# Fitting a nanobody to a Psychromonas plasmid stabilization protein

The starting design is a nanobody that rests all three of its binding loops (CDRs), and part of its framework, against a plasmid stabilization protein from Psychromonas.

Target: MSQVTIEYTETFSNSTDLAIMHLMRWNDELSVLDKVESTVDTFESAVNNNPLIYPVSPNLFDVAGISSIREANINGFKLLYEAEEQGEETLITALLLLGQKQSVKEQLTQHCLMYR

Starting design: QVQLVESGGGLVQPGGSLRLSCAASGFDDEYIIPILMGWFRQAPGQGLEAVAAIGGNNDNTYYADSVKGRFTISRDNSKNTLYLQMNSLRAEDTAVYYCAALVLITDPNPKLRTYWGQGTLVTVSS

Computed backbone of the complex, before any changes:
Amino acid sequence: MSQVTIEYTETFSNSTDLAIMHLMRWNDELSVLDKVESTVDTFESAVNNNPLIYPVSPNLFDVAGISSIREANINGFKLLYEAEEQGEETLITALLLLGQKQSVKEQLTQHCLMYR
Amino acid sequence: QVQLVESGGGLVQPGGSLRLSCAASGFDDEYIIPILMGWFRQAPGQGLEAVAAIGGNNDNTYYADSVKGRFTISRDNSKNTLYLQMNSLRAEDTAVYYCAALVLITDPNPKLRTYWGQGTLVTVSS
């Protein structure tokens, strides 16, 4: 029986906080939190059904040649994750949640500041 | 493991030039994949800001608006060294400059990690 386990990294949590704080400049708090929750719910439902449903991130492939990270574009967010199959189990690791306003390169550059 | 060491900072007059270097080591591990490398700075009493960045596997670059046309980031893979050429320096460029790398660590489980150098001081003053 195939089983999917979803884990969220510290970098996912931190990037989510940054994205929320940025969007709250232009939107009310409850609206932003609802959108993020809906994004995560949509992501979880989709990858539980098919861990590989979202494509390899063209942004991370372009920047770093990485082909193991996938990119889910949901509700105007980019959710970056890896799926690793381990026999009958699949581990989903969510690494980042990014907004749409600036390029992925710019957002990754700003994320370095969160880990000083 | 991964280490970043900056050099090339110093005192320079406005309008002058400096080249910063960042010697990188520890990236030959197959489980450590550089996503992005860059330069960041912190002026006295200010927060850190991004200055310039370059992709881990390509030469695509990013520059802060405040430095576009004056600063150039580059990388020499044969020496594992990142450079920041700073021209037309201004007093507001005075800061401690840090080299940083965002990497994907793939083993045992995937995670993102940022490594930072210790910084090099650039002072632009008469």
């Amino acid at each position: 029986m195939s089983q999917v386990t979803i884990e969220y990294t510290e970098t996912f949590s931190n990037s989510t906080d940054l994205a929320i704080m940025h969007l709250m400049r232009w939107n009310d708090e409850l609206s932003v939190l609802d959108k993020v929750e809906s994004t995560v719910d949509t992501f979880e439902s989709a990858v539980n059904n098919n861990p590989l449903i979202y494509p390899v991130s063209p942004n991370l492939f372009d920047v770093a040649g990485i082909s193991s990270i996938r990119e889910a574009n949901i509700n105007g967010f980019k959710l970056l994750y890896e799926a690793e199959e381990q026999g009958e189990e699949t581990l989903i690791t969510a690494l980042l949640l990014l907004g749409q306003k600036q390029s992925v390169k710019e957002q990754l550059t700003q994320h370095c500041l969160m880990y000083r | 493991q991964v280490q970043l060491v900056e050099s090339g900072g110093g005192l320079v007059q406005p309008g002058g030039s400096l080249r910063l270097s960042c010697a990188a080591s520890g990236f030959d591990d197959e489980y450590i994949i550089p996503i992005l490398m860059g330069w960041f700075r912190q002026a006295p009493g200010q927060g850190l800001e991004a200055v310039a960045a370059i992709g881990g596997n390509n030469d695509n670059t990013y520059y802060a608006d405040s430095v576009k046309g004056r600063f150039t980031i580059s990388r020499d893979n044969s020496k594992n060294t990142l450079y920041l050429q700073m021209n037309s320096l201004r007093a507001e460029d005075t800061a401690v400059y840090y080299c940083a790398a965002l990497v994907l660590i793939t083993d045992p489980n995937p995670k993102l990690r940022t490594y930072w150098g210790q910084g090099t001081l650039v002072t632009v003053s008469s």

Numbering runs sequentially along each chain and follows no antibody scheme. CDR1 and CDR3 meet at target Ile66, while CDR2 hydrogen-bonds to the backbone of target Val63. CDR3 also reaches the target's strands, and CDR2, CDR3 and the framework share the helix running from target Lys105 to Leu113.

Every structure here is a model, and every binding effect is predicted from such models rather than measured. Each design edits the incumbent, meaning the best binder so far.

## CDR3 and CDR1 at the strands and the Ile66 loop

Would N109P hurt how this binder sticks to the target?

Result: No, it is actually predicted to help, and it is carried forward. In CDR3, Asn109 only grazes target Leu91, and proline grazes Leu91 and Thr93. Binder Pro108 now settles against target Glu84, although binder Trp116 leaves target Leu113. Proline restricts the backbone, so the benefit may come from shaping the loop.

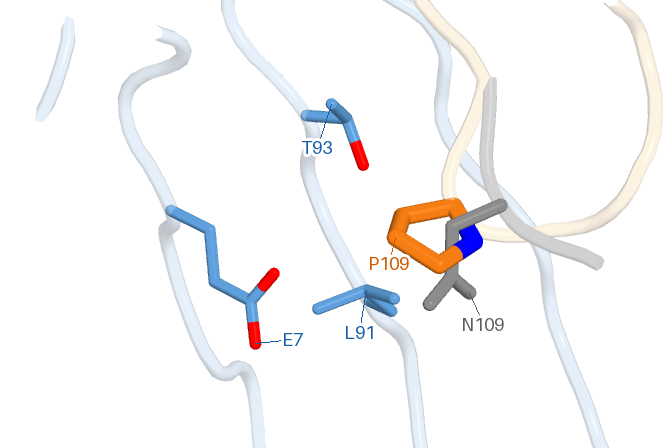
N109P near target Glu7, Leu91 and Thr93, with the old side chain gray, the new one orange and target residues blue. Only one of the repeated predictions is pictured each time, with dashes for its possible hydrogen bonds; the text follows the consensus of the predictions, so the two can differ.

True or false: L104V+K111F would outperform the incumbent in binding the target.

Result: False, it is predicted to underperform badly, and no reliable pose emerges. In the incumbent's CDR3, Leu104 lies against target Ile66 and Ile69, while Lys111 only brushes target Leu95. The shorter valine may fail to reach those isoleucines, though the bulky phenylalanine could also be responsible.

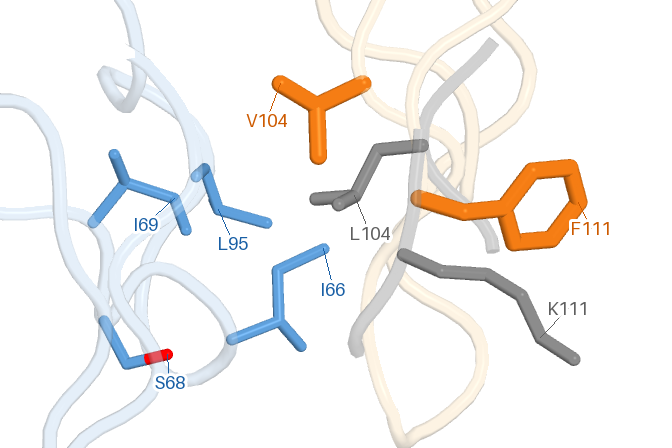
L104V+K111F with target Ile66, Ser68, Ile69 and Leu95.

Could you tell me whether P34V+P110R improves affinity for the target?

Result: No, predicted affinity drops sharply. In CDR3, Arg110 keeps proline's contacts with target Glu82 and Thr93 and adds salt bridges to Glu82 and Glu84. CDR1 position 34 shifts its light touch from target Ala64 to Ile66. However, binder Gly56 and Asn57 lose their backbone hydrogen bonds to target Val63, which may cost more than the charge pairing returns.

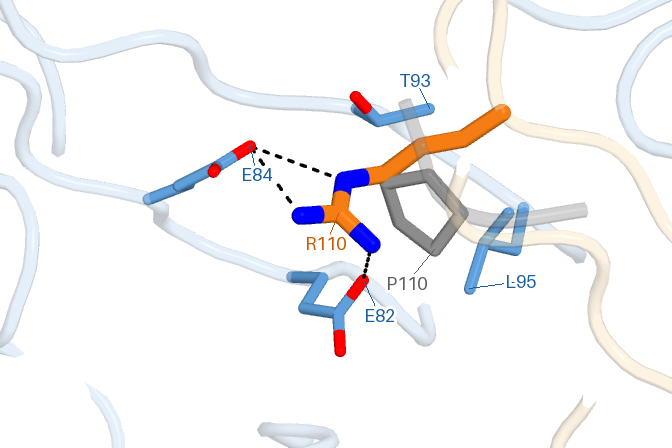
P110R with target Glu82, Glu84, Thr93 and Leu95.

Up, down or flat: how does I33R affect binding?

Result: Down, and steeply, in the prediction. Ile33 in CDR1 rests on target Ile66. Arginine instead hydrogen-bonds to target Ser68, and binder Asn57 loses its backbone bond to target Val63. A polar contact seems a poor substitute for covering this hydrophobic spot.

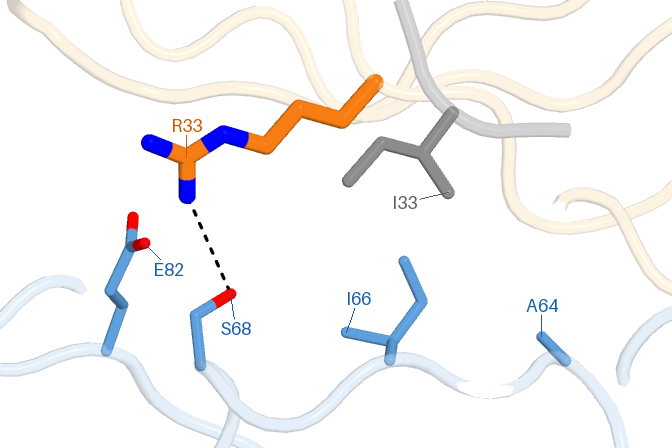
I33R with target Ala64, Ile66, Ser68 and Glu82.

## CDR2 between target Val63 and Lys105

Does D59G+T61A compromise binding relative to the incumbent?

Result: No, it is a predicted improvement, and both edits are kept. Neither Asp59 nor Thr61 in CDR2 has a lasting target contact, and their replacements merely skim target Lys105. Between them, binder Asn60 gains a backbone hydrogen bond to that lysine. Binder Trp116 regains target Leu113, while binder Ile35 and Asn58 loosen from target Ala64 and Val63. The smaller residues may let the loop approach the helix.

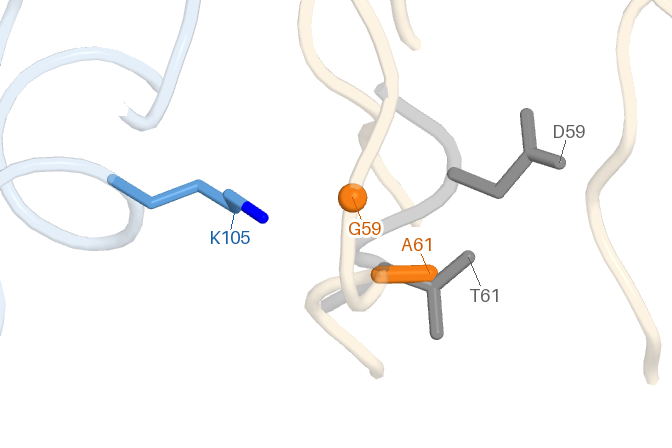
D59G+T61A beside target Lys105.

Rank N58I+Y62R against the incumbent: which binds more strongly?

Result: The incumbent, by a wide predicted margin. The variant cannot be placed with confidence. Binder Asn58 has only glancing contact with target Asp62 and Val63, but binder Tyr62 lies across target Lys105, Glu106 and Thr109. Arginine removes that aromatic face and brings positive charge near the lysine, a plausible cause, although Ile58 may contribute.

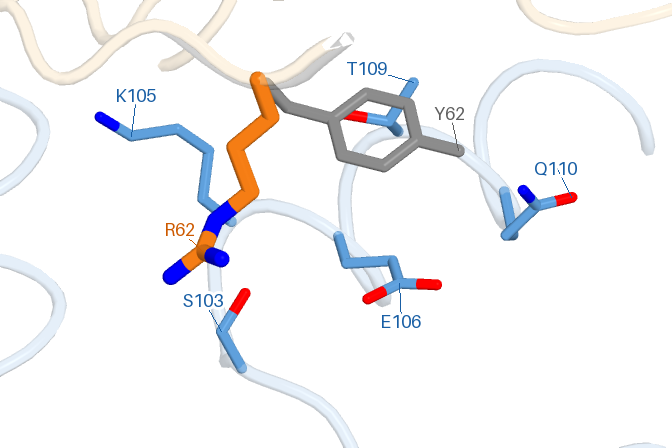
Y62R laid onto the earlier pose, near target Lys105, Glu106 and Thr109.

Would P34L+A61T weaken the binder's hold on the target?

Result: Yes, it is predicted to hurt. CDR1 position 34 still just reaches target Ala64, and CDR2 position 61 just reaches target Lys105. Binder Pro110 gains target Leu95, but binder Asn60 loses its backbone bond to the lysine. That bond arrives with alanine at 61 and leaves when threonine returns, which is suggestive, though neither comparison isolates the position.

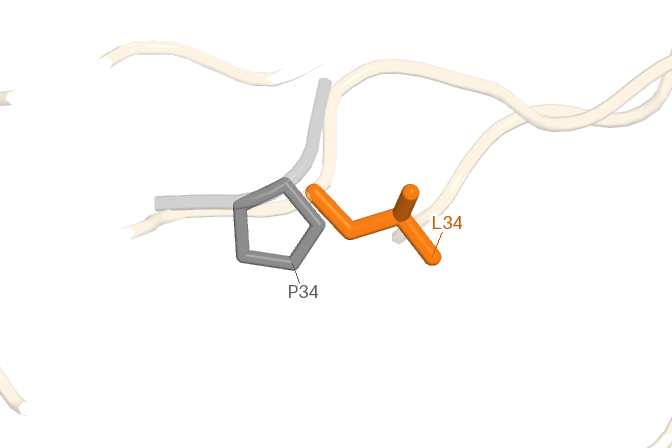
P34L, with no target residue near enough to draw.

True or false: G55W+A61W would bind better than the incumbent.

Result: False, it is expected to fall far short. In CDR2, Gly55 grazes target Val63, whereas Trp55 presses against target Val104, Lys105 and Leu108. Trp61, like alanine, hardly meets that lysine. Binder Gly56 and Asn57 lose their backbone bonds to Val63, and binder Ala53 loses target Thr109. The added bulk probably wedges the loop out of position.

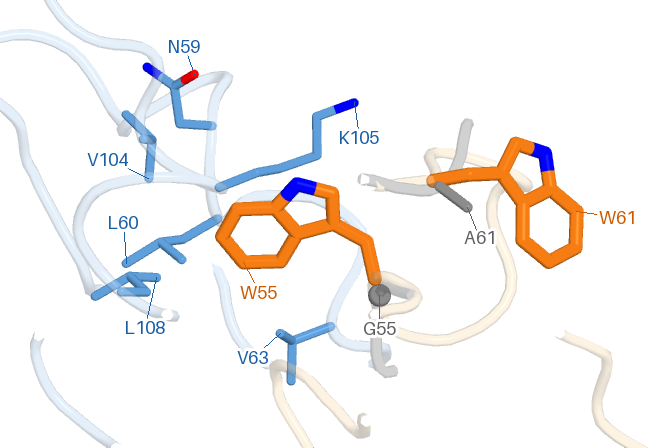
G55W+A61W with target Val63, Val104, Lys105 and Leu108.

Would you kindly say whether N57M+K111L improves affinity?

Result: No, computed affinity falls a long way. Asn57 in CDR2 pairs its backbone with target Val63 and nestles against Ala64 and Gly65. Methionine instead makes a backbone hydrogen bond to target Asn59 and meets target Leu80 and Leu98. CDR3 position 111 moves its faint contact from target Leu95 to Thr11. The new hydrophobic contacts apparently do not make up for the original fit.

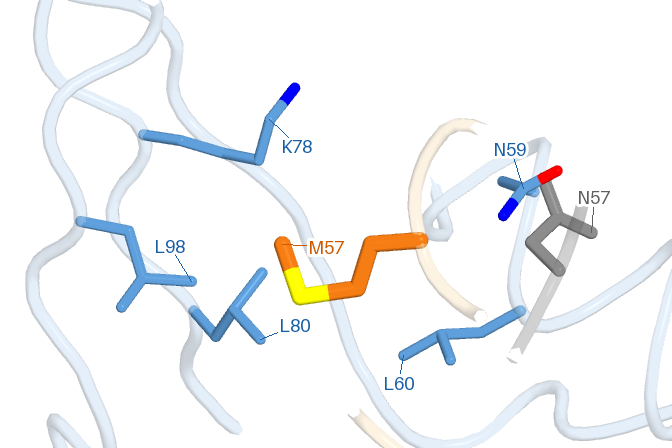
N57M with the old binder laid onto the new pose, near target Asn59, Leu80 and Leu98.

Does binding go up, go down or stay flat with N58L+N60Y?

Result: Down, as modelled. In CDR2, Leu58 gives up asparagine's slight contact with target Asp62 and Val63. Tyr60 leans on target Lys105 but lacks the backbone hydrogen bond that Asn60 makes there. That loss may explain the decline, even though binder Asn57 gains contacts with target Asp62 and Val63.

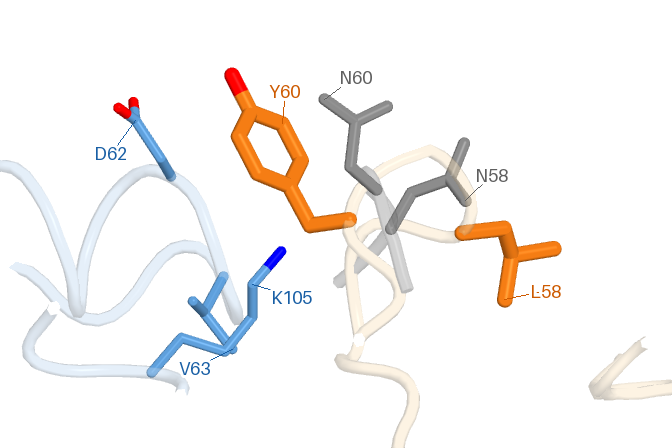
N58L+N60Y with target Asp62, Val63 and Lys105.

## CDR3 across the strands and helix

Does L112K compromise binding compared with the incumbent?

Result: Yes, predicted binding suffers severely, and no dependable pose remains. Leu112 in CDR3 sits against target Thr11 and Leu96. Lysine would put a charge in this largely nonpolar patch, where shedding its surrounding water is costly. Because the edit comes alone, it is good evidence that this site prefers a hydrophobic side chain.

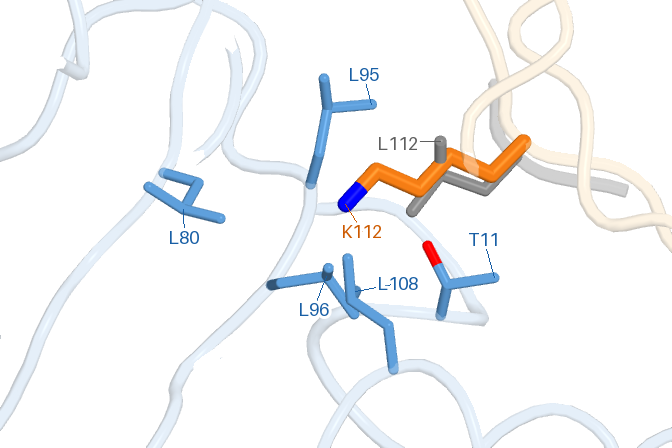
L112K laid onto the earlier pose, near target Thr11, Leu95 and Leu96.

Which binds more strongly, Y62K+L102N or the incumbent?

Result: The incumbent is predicted to be much stronger, and the variant's placement is uncertain. Tyr62 in CDR2 covers target Lys105, Glu106 and Thr109, and Leu102 in CDR3 meets target Leu108. Both edits remove nonpolar surface facing the same helix, so either could do the damage.

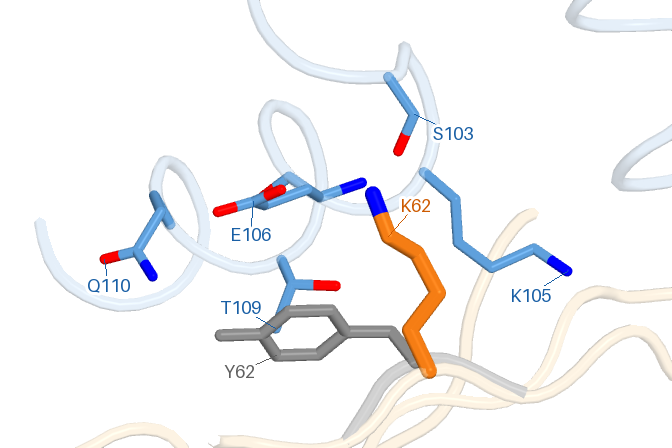
Y62K laid onto the earlier pose, near target Lys105, Glu106 and Thr109.

Would P109D+T114A hurt how well the binder sticks?

Result: Yes, it is predicted to hurt greatly, leaving no convincing binding arrangement. In CDR3, Pro109 only skims target Glu7, while Thr114 rests on target Cys112. Aspartate may loosen the loop and repel the glutamate, and alanine offers the cysteine less surface. The two effects cannot be separated here.

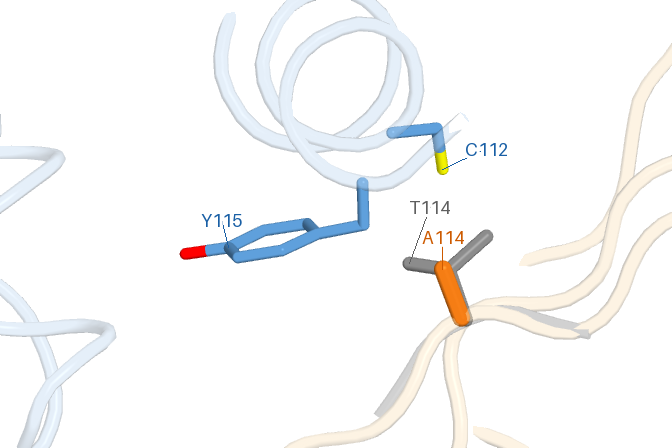
T114A laid onto the earlier pose, near target Cys112 and Tyr115.

## CDR1 and its neighbors

True or false: I35M+L36T would outdo the incumbent.

Result: False, it is predicted to underperform, and it docks differently. In CDR1, Ile35 lies on target Ile66 and Leu36 lightly borders the Lys105 helix. Met35 instead meets target Ser13 and Thr16, while Thr36 hydrogen-bonds to target Asp17 and touches Ile20 and Met21. These contacts lie on another surface, so they replace the original fit instead of adding to it.

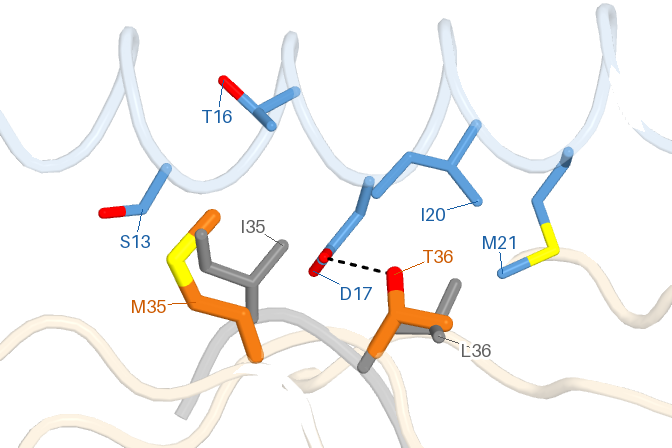
I35M+L36T with the old binder laid onto the new pose, near target Ser13, Thr16, Asp17, Ile20 and Met21.

May I ask whether P34G+G56D improves affinity?

Result: No, predicted affinity drops heavily, and the pose changes. Pro34 in CDR1 scarcely meets target Ala64, whereas glycine forms backbone hydrogen bonds with target Asn59 and Leu60. CDR2 position 56 trades its backbone bond to target Val63 for a salt bridge with target Lys78. A looser CDR1, the new charge or both may disfavor the original seating.

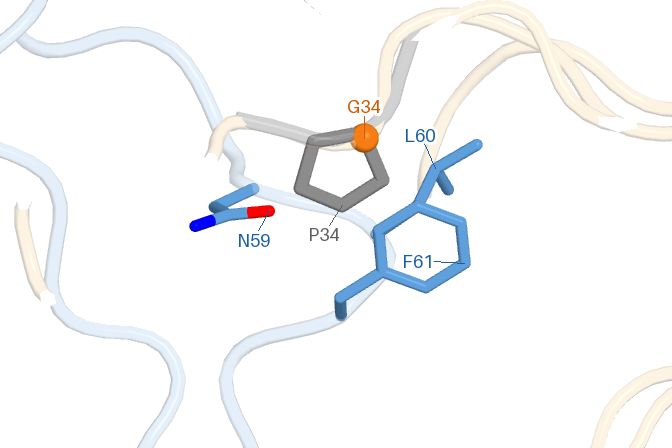
P34G with the old binder laid onto the new pose, near target Asn59, Leu60 and Phe61.

## CDR2 along the Lys105 helix

Up, down or flat: what does N58G+N60D do to binding?

Result: Up, by prediction, and this design becomes the incumbent. In CDR2, Gly58 drops the faint contacts with target Asp62 and Val63, and Asp60 retains the backbone bond to target Lys105. Binder Asn57 and Leu102 gain packing against target Val63 and Cys112 respectively, while some framework contacts fade. Glycine may ease the turn and aspartate may complement the lysine's charge, but neither is tested alone.

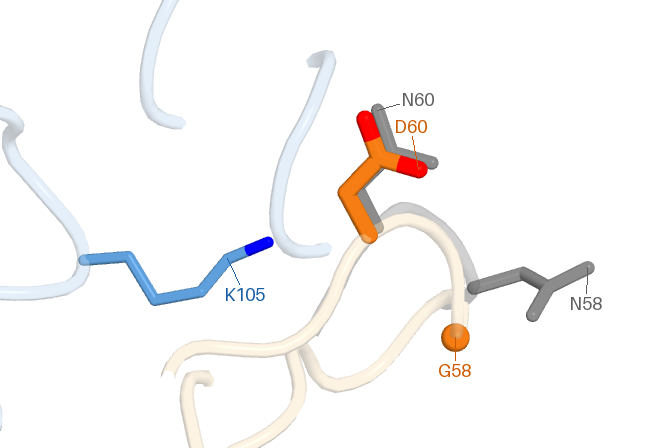
N58G+N60D beside target Lys105.

Does Y62H+P108S compromise binding relative to this incumbent?

Result: Yes, it is expected to weaken binding. Of the target residues under Tyr62 in CDR2, the smaller histidine keeps Glu106 and loses Lys105 and Thr109. In CDR3, Ser108 replaces proline's packing against target Glu84 with a hydrogen bond. Binder Ala53 also leaves target Thr109, and binder Asn57 rearranges its hydrogen bonds. Reduced helix coverage or a more flexible CDR3 could be the reason.

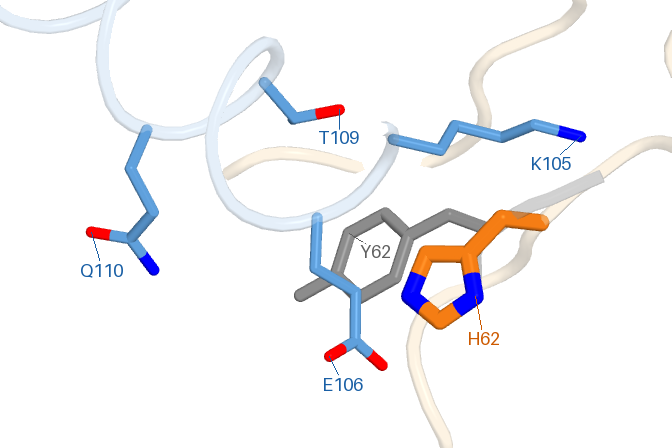
Y62H with target Lys105, Glu106, Thr109 and Gln110.

Rank A53F+G56N against the incumbent: which holds the target more tightly?

Result: The incumbent, by a large computed margin. In CDR2, Phe53 keeps alanine's contact with target Thr109 and adds Cys112, while Asn56 keeps the backbone bond to target Val63 and adds Ala64. Yet binder Leu36 and Phe40 leave target Thr109 for other partners, and binder Pro108 loses target Glu84. The larger side chains may crowd their neighbors, though the contacts alone do not explain so large a fall.

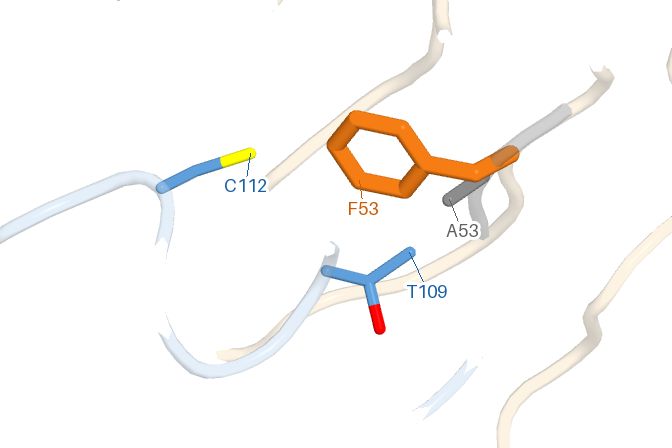
A53F with target Thr109 and Cys112.

## The whole interface

The best design overall carries N58G+D59G+N60D+T61A+N109P. It is predicted to bind far better than the starting design, and its interface is modelled with confidence.

Final design: QVQLVESGGGLVQPGGSLRLSCAASGFDDEYIIPILMGWFRQAPGQGLEAVAAIGGNGGDAYYADSVKGRFTISRDNSKNTLYLQMNSLRAEDTAVYYCAALVLITDPPPKLRTYWGQGTLVTVSS

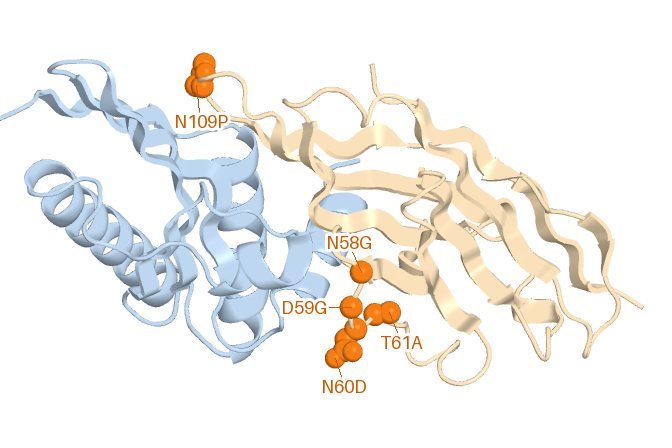
The final complex, with the target pale blue, the binder pale orange and side chains that differ from the start as orange spheres.

The predictions favor hydrophobic side chains over this target's nonpolar patches. The clearest cases are binder Ile33 on target Ile66 and binder Leu112 against target Thr11, Leu95 and Leu96, where a positively charged replacement is enough to do great harm. Paired edits suggest also keeping binder Ile35, Leu36, Leu102, Leu104 and Thr114, along with the broad ring of binder Tyr62 on the helix. Framework Phe40, Leu48 and Trp116 contact the target's C-terminal end, but their preferences are untested.

In CDR2, the predictions favor preserving the backbone hydrogen bonds from binder Gly56 and Asn57 to target Val63, and from binder position 60 to target Lys105. The best combination tried has glycines at binder positions 58 and 59, aspartate at 60 and alanine at 61, with proline at 109 in CDR3. The predictions argue against bulky residues at binder positions 53 and 55, and against gaining salt bridges or extra packing at the expense of those backbone bonds.